# A nanobody interface on excinuclease ABC subunit C

The surface covered by this nanobody lay on excinuclease ABC subunit C from Sphingomonadales, in a sequence that may represent a single domain. It combined a largely hydrophobic patch, built from strands and helices, with a neighbouring loop bearing polar and charged side chains.

Target sequence: MRGGWTYIMTNKPRGVLYVGVTSSLHARVDQHRRGVGSDFCRQYNLRRLVLVERHDHITEAIAREKAIKAWKREWKIRLIEEANPEWRDLFDLTV

Starting nanobody sequence: DVQLQASGGGSVQAGGSLRLSCVASQNITTFIFMGWYRQVPGSQRERVALILNRVIMYAGSVEGRFTISRDNAKNSIYLQMNNLKPEDSAVYYCRAGRATDYWGQGTQVTVSS

Backbone model:
């Protein structure tokens, strides 16, 4: 089954938010953390993975990523805080 | 202070099944993740199965054979292990948390051919 991941990166709690989509979560987030992923993540030093959603099909993950990107910032923050109230970096859990 | 108590290990022949249980001293709905790890002597602990909010992840070597689940009313996390193989022999640990991590003591699983 070809699945996908929708995720959110940040630099600090309630900081700058980056919404992404990938078929390979650990590898892609590792790229962002090393500064060789997106230019946006590099520019704002977004190294903390704070939200993860999995979808059975990559097209669902892409649709979710597009929807979340269009949300008001306050809605994105509420989504994160409902799932991860302390904004814990989730990267070590993706291994 | 959170305590996790793992149980359900034992000896079984290859092809058999075991169900591990992990009971938490607090309401598990306050955790953002919970899962099972295993360790063979001389190696680091490896993730077997993890619930991260609504996402479930499995190690490739156990996918299709193991199922993680939880029962919020019983403050319990389970690992159903089917079609066990000798390479599944290890000490199994439950792990759960939110900002910080908590580990249970291990429960030994031994699978003989």
């Amino acid at each position: 089954m070809r699945g996908g991941w929708t995720y959110i990166m940040t630099n600090k709690p309630r900081g700058v938010l980056y919404v992404g989509v990938t078929s390979s979560l650990h590898a892609r987030v590792d790229q962002h953390r090393r500064g060789v992923g997106s230019d946006f993540c590099r520019q704002y030093n977004l190294r903390r993975l704070v939200l993860v959603e999995r979808h059975d099909h990559i097209t669902e993950a892409i649709a979710r990523e597009k929807a979340i990107k269009a949300w008001k910032r306050e809605w994105k923050i509420r989504l994160i805080e409902e799932a991860n109230p302390e904004w814990r970096d989730l990267f070590d859990l993706t291994v | 202070d959170v305590q996790l108590q793992a149980s359900g290990g034992g000896s079984v022949q290859a092809g058999g099944s075991l169900r591990l249980s992990c009971v938490a001293s607090q309401n598990i709905t306050t955790f953002i993740f919970m899962g099972w790890y295993r360790q063979v002597p001389g190696s680091q602990r490896e993730r077997v199965a993890l619930i991260l909010n609504r996402v479930i992840m499995y190690a490739g070597s156990v996918e299709g054979r193991f199922t993680i689940s939880r029962d919020n009313a019983k403050n319990s996390i389970y690992l159903q292990m089917n079609n066990l193989k000798p390479e599944d022999s290890a000490v199994y640990y439950c792990r759960a948390g939110r900002a910080t991590d908590y580990w249970g003591q291990g429960t030994q699983v031994t699978v003989s051919s």

All structures and binding effects described here were predicted by a model, and experiments might show something different. Residues are numbered sequentially along each chain, without an antibody numbering scheme. Each candidate carried one swap in the binder and was compared with the running best, initially the starting nanobody.

## I to L at position 32

Swapping I to L at position 32, in CDR1, was predicted to weaken binding. The isoleucine had rested against target N84, and the leucine touched both N84 and R88. The added contact did not explain the decline, and the swap was dropped.

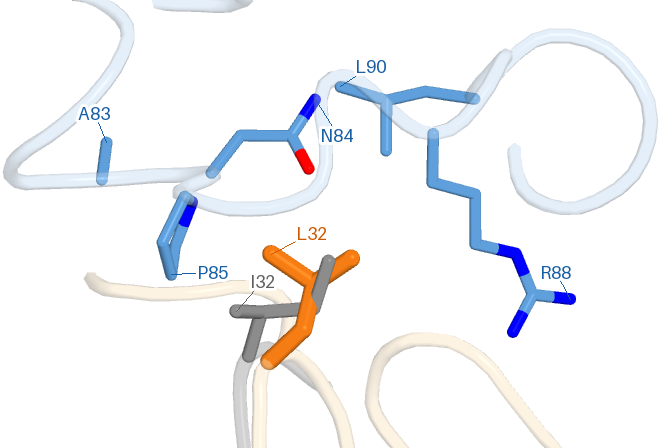
I to L at binder position 32, with the old side chain gray, the new one orange and target residues, including N84 and R88, blue. Here and below, any dashes link polar atoms that lie close in one sampled model; some don't hold up in repeat predictions, and the text doesn't count them.

## R to M at position 98

Computed binding fell sharply with R to M at position 98, in CDR3. The arginine had lain against target P85 and E86 and formed a salt bridge with E86. Methionine kept only the backbone hydrogen bond to target R88, although binder A99 gained one to E86. A long but uncharged side chain was apparently a poor substitute beside the acidic E86.

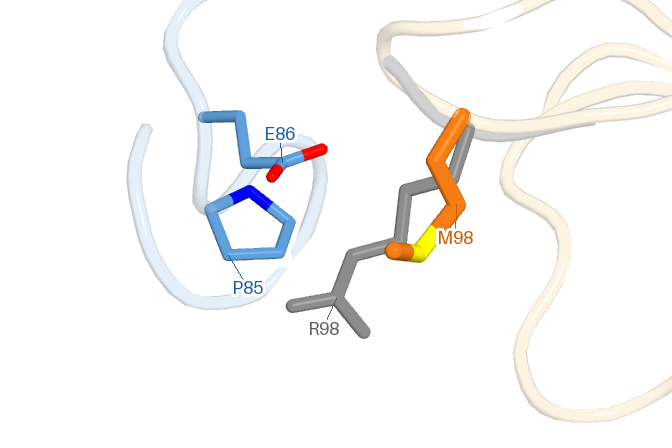
R to M at binder position 98, beside target P85 and E86.

## R to G at position 98

The predicted effect of R to G at position 98 was strongly negative. The backbone hydrogen bond to target R88 survived, as it needs no side chain, but the salt bridge and the packing against P85 and E86 disappeared. As with methionine, the result suggested that the arginine side chain supplied much of this position's value.

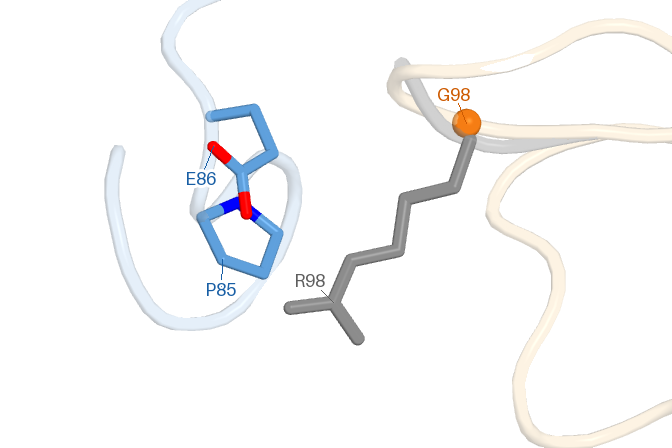
R to G at binder position 98, with target P85 and E86.

## N to L at position 53

Changing N to L at position 53, in CDR2, was predicted to strengthen binding. The asparagine had touched target A83 and hydrogen-bonded to its backbone. Leucine gave up that bond but nestled among target L51, V52, A83 and L90. Covering this nonpolar cluster probably outweighed the lost polar interaction.

Elsewhere, binder L52 gained contact with target L93, and binder R47 bonded to the backbone of target D92. Binder A99 traded its packing against target E86 for a backbone hydrogen bond. Target D92 lost both its salt bridge with binder R95 and its proximity to the like-charged binder D101. This candidate became the running best.

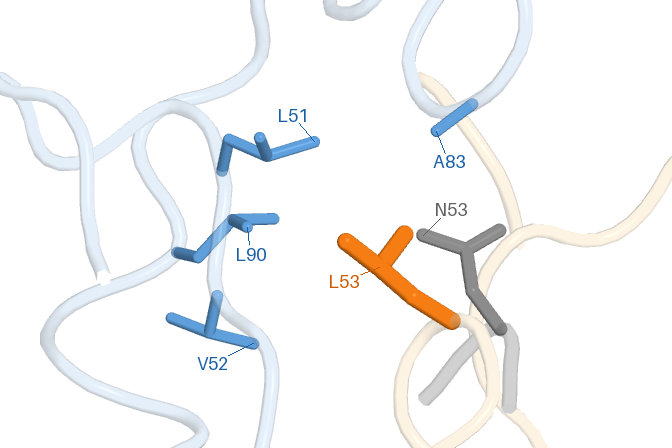
N to L at binder position 53, among target L51, V52, A83 and L90.

## R to H at position 98

On the new running best, R to H at position 98 was predicted to diminish binding. Histidine retained the backbone hydrogen bond to target R88 but lost arginine's contacts with P85 and E86. Binder A99 regained contact with E86, while binder R47 lost its bond to target D92. Shorter and mostly neutral, histidine presumably could not stand in for the salt-bridging arginine.

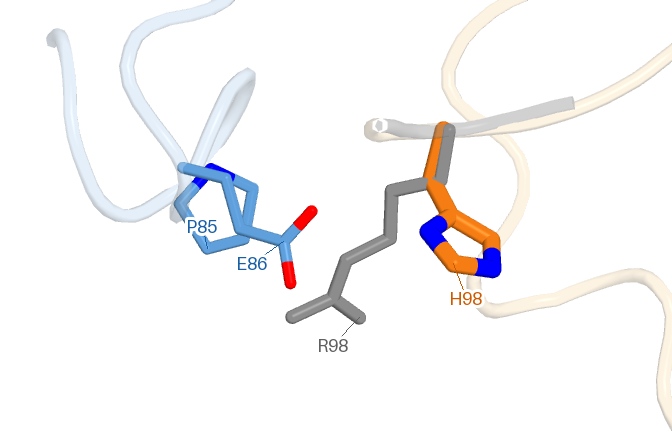
R to H at binder position 98, near target P85 and E86.

## L to K at position 52

The swap of L to K at position 52, in CDR2, was predicted to be very harmful. The leucine had sat against target V52 and L93. The lysine candidate could not be placed reliably on the target, so its contacts were unknown, but the cost of burying a charge among hydrophobic side chains was a plausible cause.

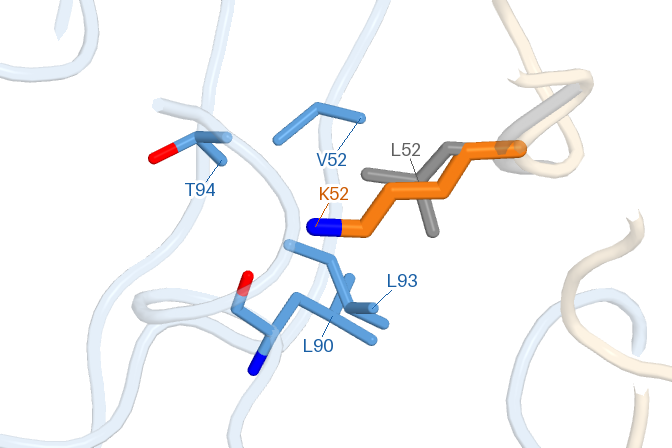
L to K at binder position 52, laid onto the earlier design's pose beside target V52, L90, L93 and T94.

## V to T at position 55

Computed binding was essentially unchanged by V to T at position 55, in CDR2. Valine had touched target W5, E53 and R54, whereas the similarly shaped but more polar threonine touched only W5. Binder R47 also lost its bond to target D92 and its packing against V95. These contacts seemed to matter little, and the running best kept its valine.

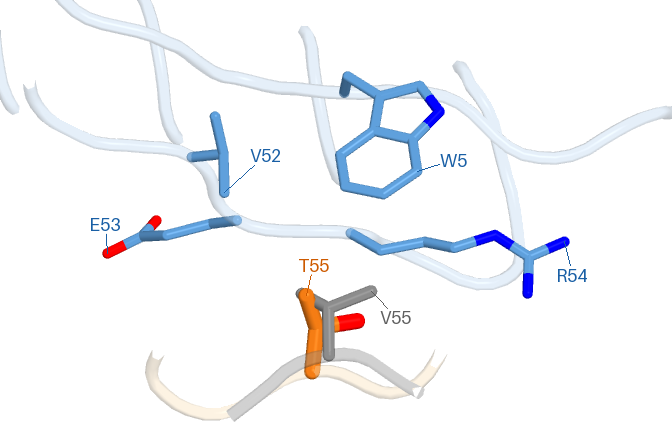
V to T at binder position 55, with target W5, E53 and R54.

## L to I at position 52

With L to I at position 52, computed binding went down. Isoleucine stayed against target L93 but exchanged V52 for L90, and binder R47 lost its bond to the backbone of target D92. Since the two isomers are similarly hydrophobic, shape probably mattered: isoleucine branches closer to the backbone and may have fitted the patch less well.

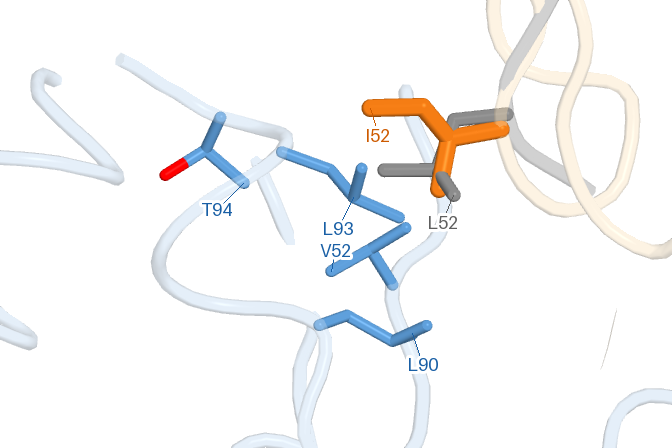
L to I at binder position 52, beside target V52, L90 and L93.

## F to D at position 33

Swapping F to D at position 33, in CDR1, was predicted to weaken binding greatly. The phenylalanine had lain against target R88 and L93, and no dependable arrangement of the complex emerged with aspartate. An aromatic ring can cover both a leucine and the flank of an arginine, which a small carboxylate probably could not do, despite carrying a charge opposite to that of R88.

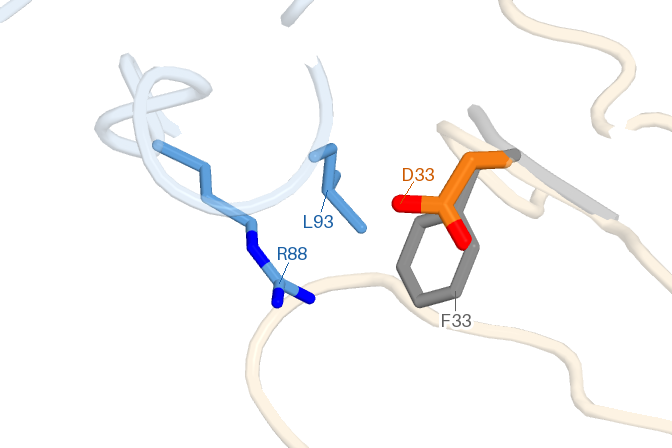
F to D at binder position 33, superimposed on the earlier design's pose with target R88 and L93.

## M to H at position 57

The predicted effect of M to H at position 57, in CDR2, was large and negative. Methionine had leaned on target W5, whereas the histidine candidate's placement was too uncertain to assign contacts. A flexible, nonpolar side chain may have adapted to the tryptophan ring in a way that a rigid, more polar imidazole could not.

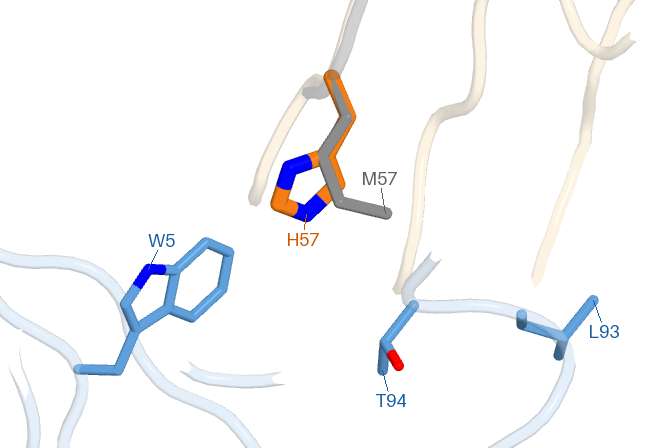
M to H at binder position 57, laid onto the earlier design's pose near target W5, L93 and T94.

## I to F at position 32

Computed binding dropped steeply with I to F at position 32. In the running best, the isoleucine touched target N84 and R88. With phenylalanine, the model found no trustworthy binding geometry. The ring may have been too bulky for the space beside this loop, although there were no contacts to confirm that reading.

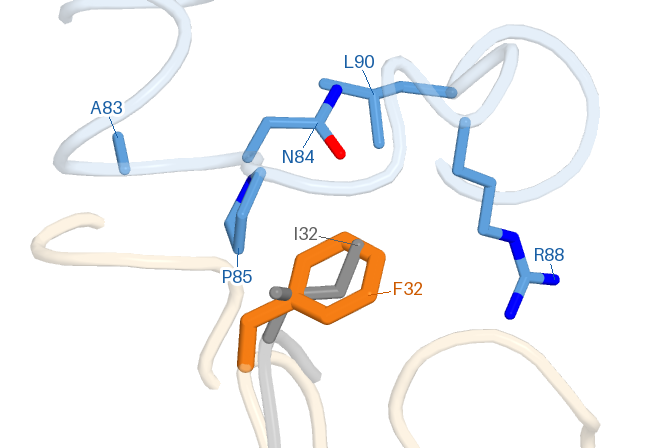
I to F at binder position 32, with target N84, P85 and R88.

## I to L at position 32, alongside L53

In the presence of binder L53, I to L at position 32 was predicted to diminish binding severely. Leucine kept the contacts with target N84 and R88 and added L90, while binder L53 lost its hold on target V52 and L90. The two binder leucines may have competed for space. That could explain a heavier penalty than in the starting nanobody, though not the original decline.

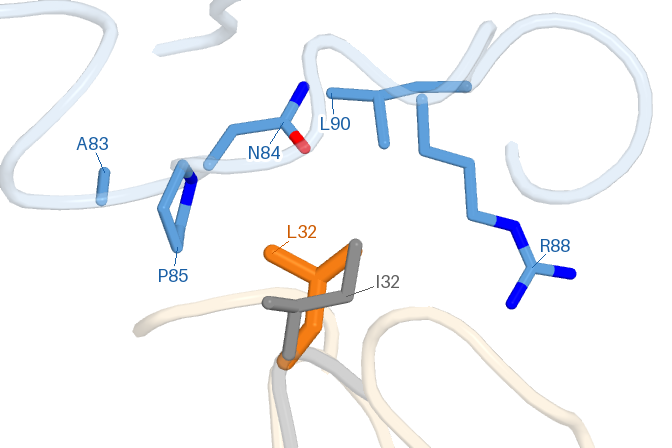
I to L at binder position 32, near target N84, R88 and L90.

## A to S at position 99

Changing A to S at position 99, in CDR3, was predicted to be harmless but brought no clear gain. Alanine had hydrogen-bonded to target E86 through its backbone, and serine also formed a hydrogen bond with E86. One polar interaction apparently replaced another of similar worth, and the alanine stayed.

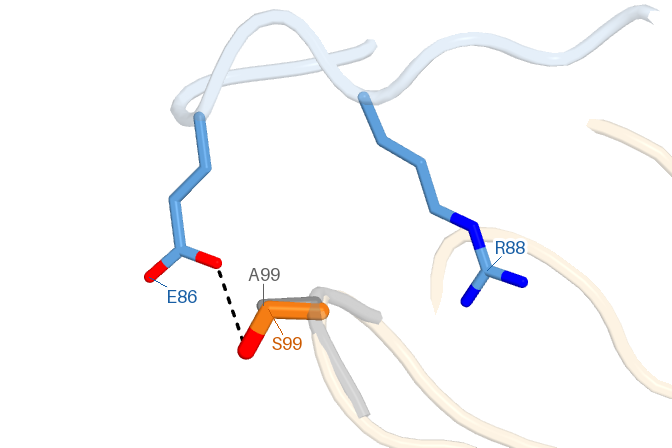
A to S at binder position 99, beside target E86 and R88.

## V to A at position 55

The swap of V to A at position 55 was predicted to boost binding. Alanine kept contact with target W5 and let go of E53 and R54, while binder R47 lost its bond to target D92 and its packing against V95. Threonine had produced the same losses without a benefit, so the contacts alone did not explain the gain. A small, unbranched side chain may simply have sat more comfortably beside W5. This candidate became the running best, carrying both L53 and A55.

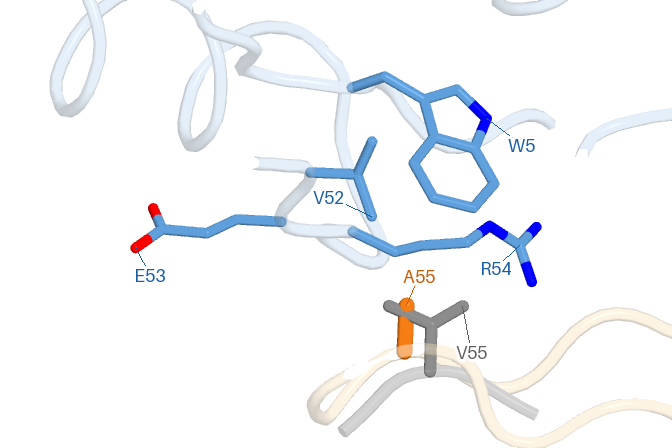
V to A at binder position 55, with target W5, E53 and R54.

## R to G at position 98, alongside L53 and A55

On this background, R to G at position 98 was predicted to weaken binding. Glycine again kept only the backbone hydrogen bond to target R88, forfeiting the contacts with P85 and E86. Binder A99 lost a backbone hydrogen bond to R88, binder M57 reached target T94, and binder D101 approached the like-charged target D92. The penalty was smaller than in the starting nanobody, but the salt bridge still appeared useful.

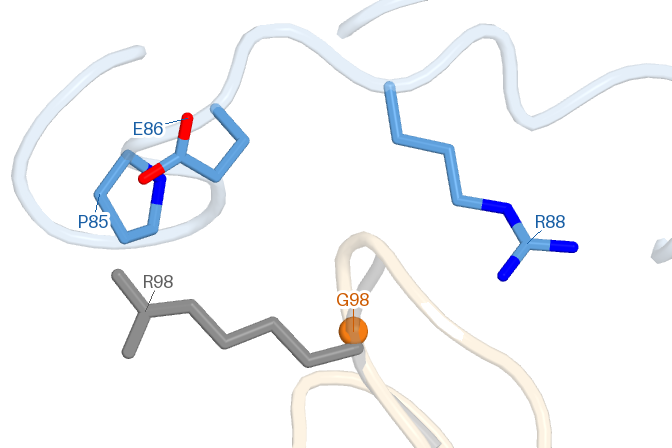
R to G at binder position 98, near target P85, E86 and R88.

## L to R at position 50

Computed binding went down markedly with L to R at position 50, in CDR2. Leucine had pressed against target L93, whereas arginine hydrogen-bonded to the backbone of target V95. Binder F33 lost contact with target R88, and binder R47 gained packing against V95 but lost its bond to the backbone of target T94. The new polar bond probably could not repay the disrupted hydrophobic packing.

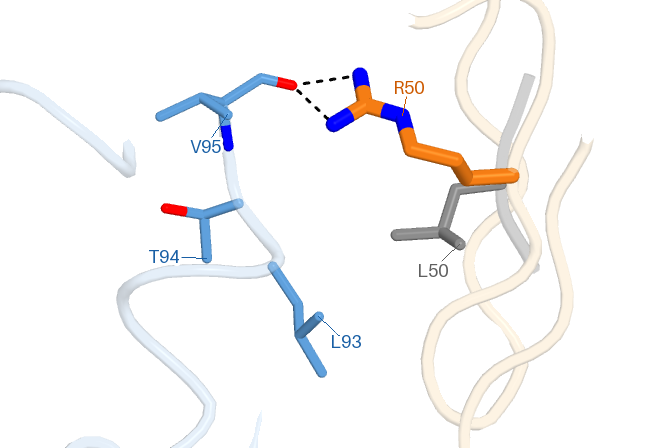
L to R at binder position 50, beside target L93, T94 and V95.

## F to D at position 33, alongside L53 and A55

Repeated on this running best, F to D at position 33 was predicted to be highly harmful. The ring had still covered target R88 and L93, and the aspartate candidate again lacked a credible placement. The same result on both backgrounds suggested that the interface relied on this packing, tolerated a charge here poorly, or both.

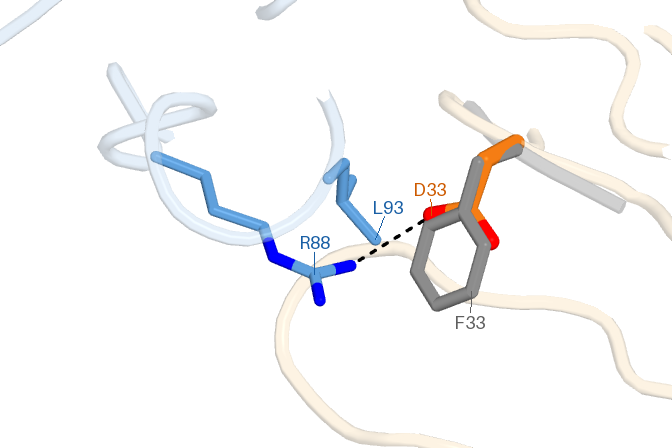
F to D at binder position 33, overlaid on the earlier design's pose with target R88 and L93.

## The design with N to L at position 53 and V to A at position 55

The best design overall carried these two CDR2 swaps. It was predicted to bind more strongly than the starting nanobody, and its interface was modelled with confidence.

Final nanobody sequence: DVQLQASGGGSVQAGGSLRLSCVASQNITTFIFMGWYRQVPGSQRERVALILLRAIMYAGSVEGRFTISRDNAKNSIYLQMNNLKPEDSAVYYCRAGRATDYWGQGTQVTVSS

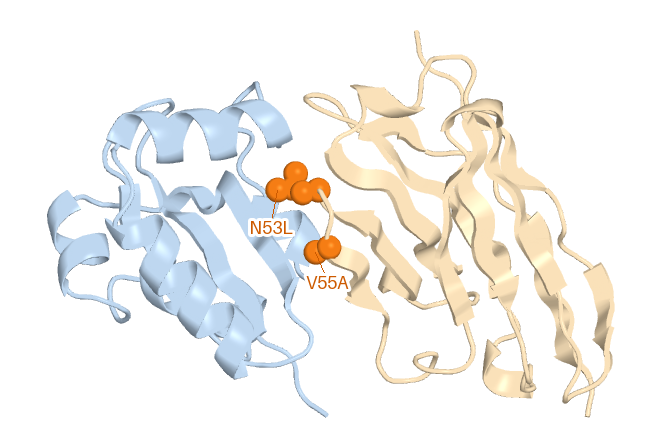
The whole final complex, with the target pale blue, the binder pale orange and the changed side chains, L53 and A55, as orange spheres.

Against this target, the predictions favored a hydrophobic centre of well-matched shapes. Binder F33, L50 and L52 gathered around target L93, with an aromatic ring at position 33 and leucine preferred to isoleucine at 52. Leucine at binder position 53 extended this surface over target L51, V52, A83 and L90. Beside target W5, the favored binder residues were methionine at 57 and a small alanine at 55.

Along the target loop, the predictions favored isoleucine at binder position 32 and arginine at 98, the latter paired with target E86, while position 99 accepted alanine or serine. Binder R47 bonded to the backbone of target T94 and V95, and binder D101 formed a salt bridge with target R88, but neither position was varied. The changes to avoid, by these predictions, were charged residues in the hydrophobic centre (aspartate at 33, arginine at 50 or lysine at 52), histidine at 57, leucine or phenylalanine at 32, and loss of the arginine at 98.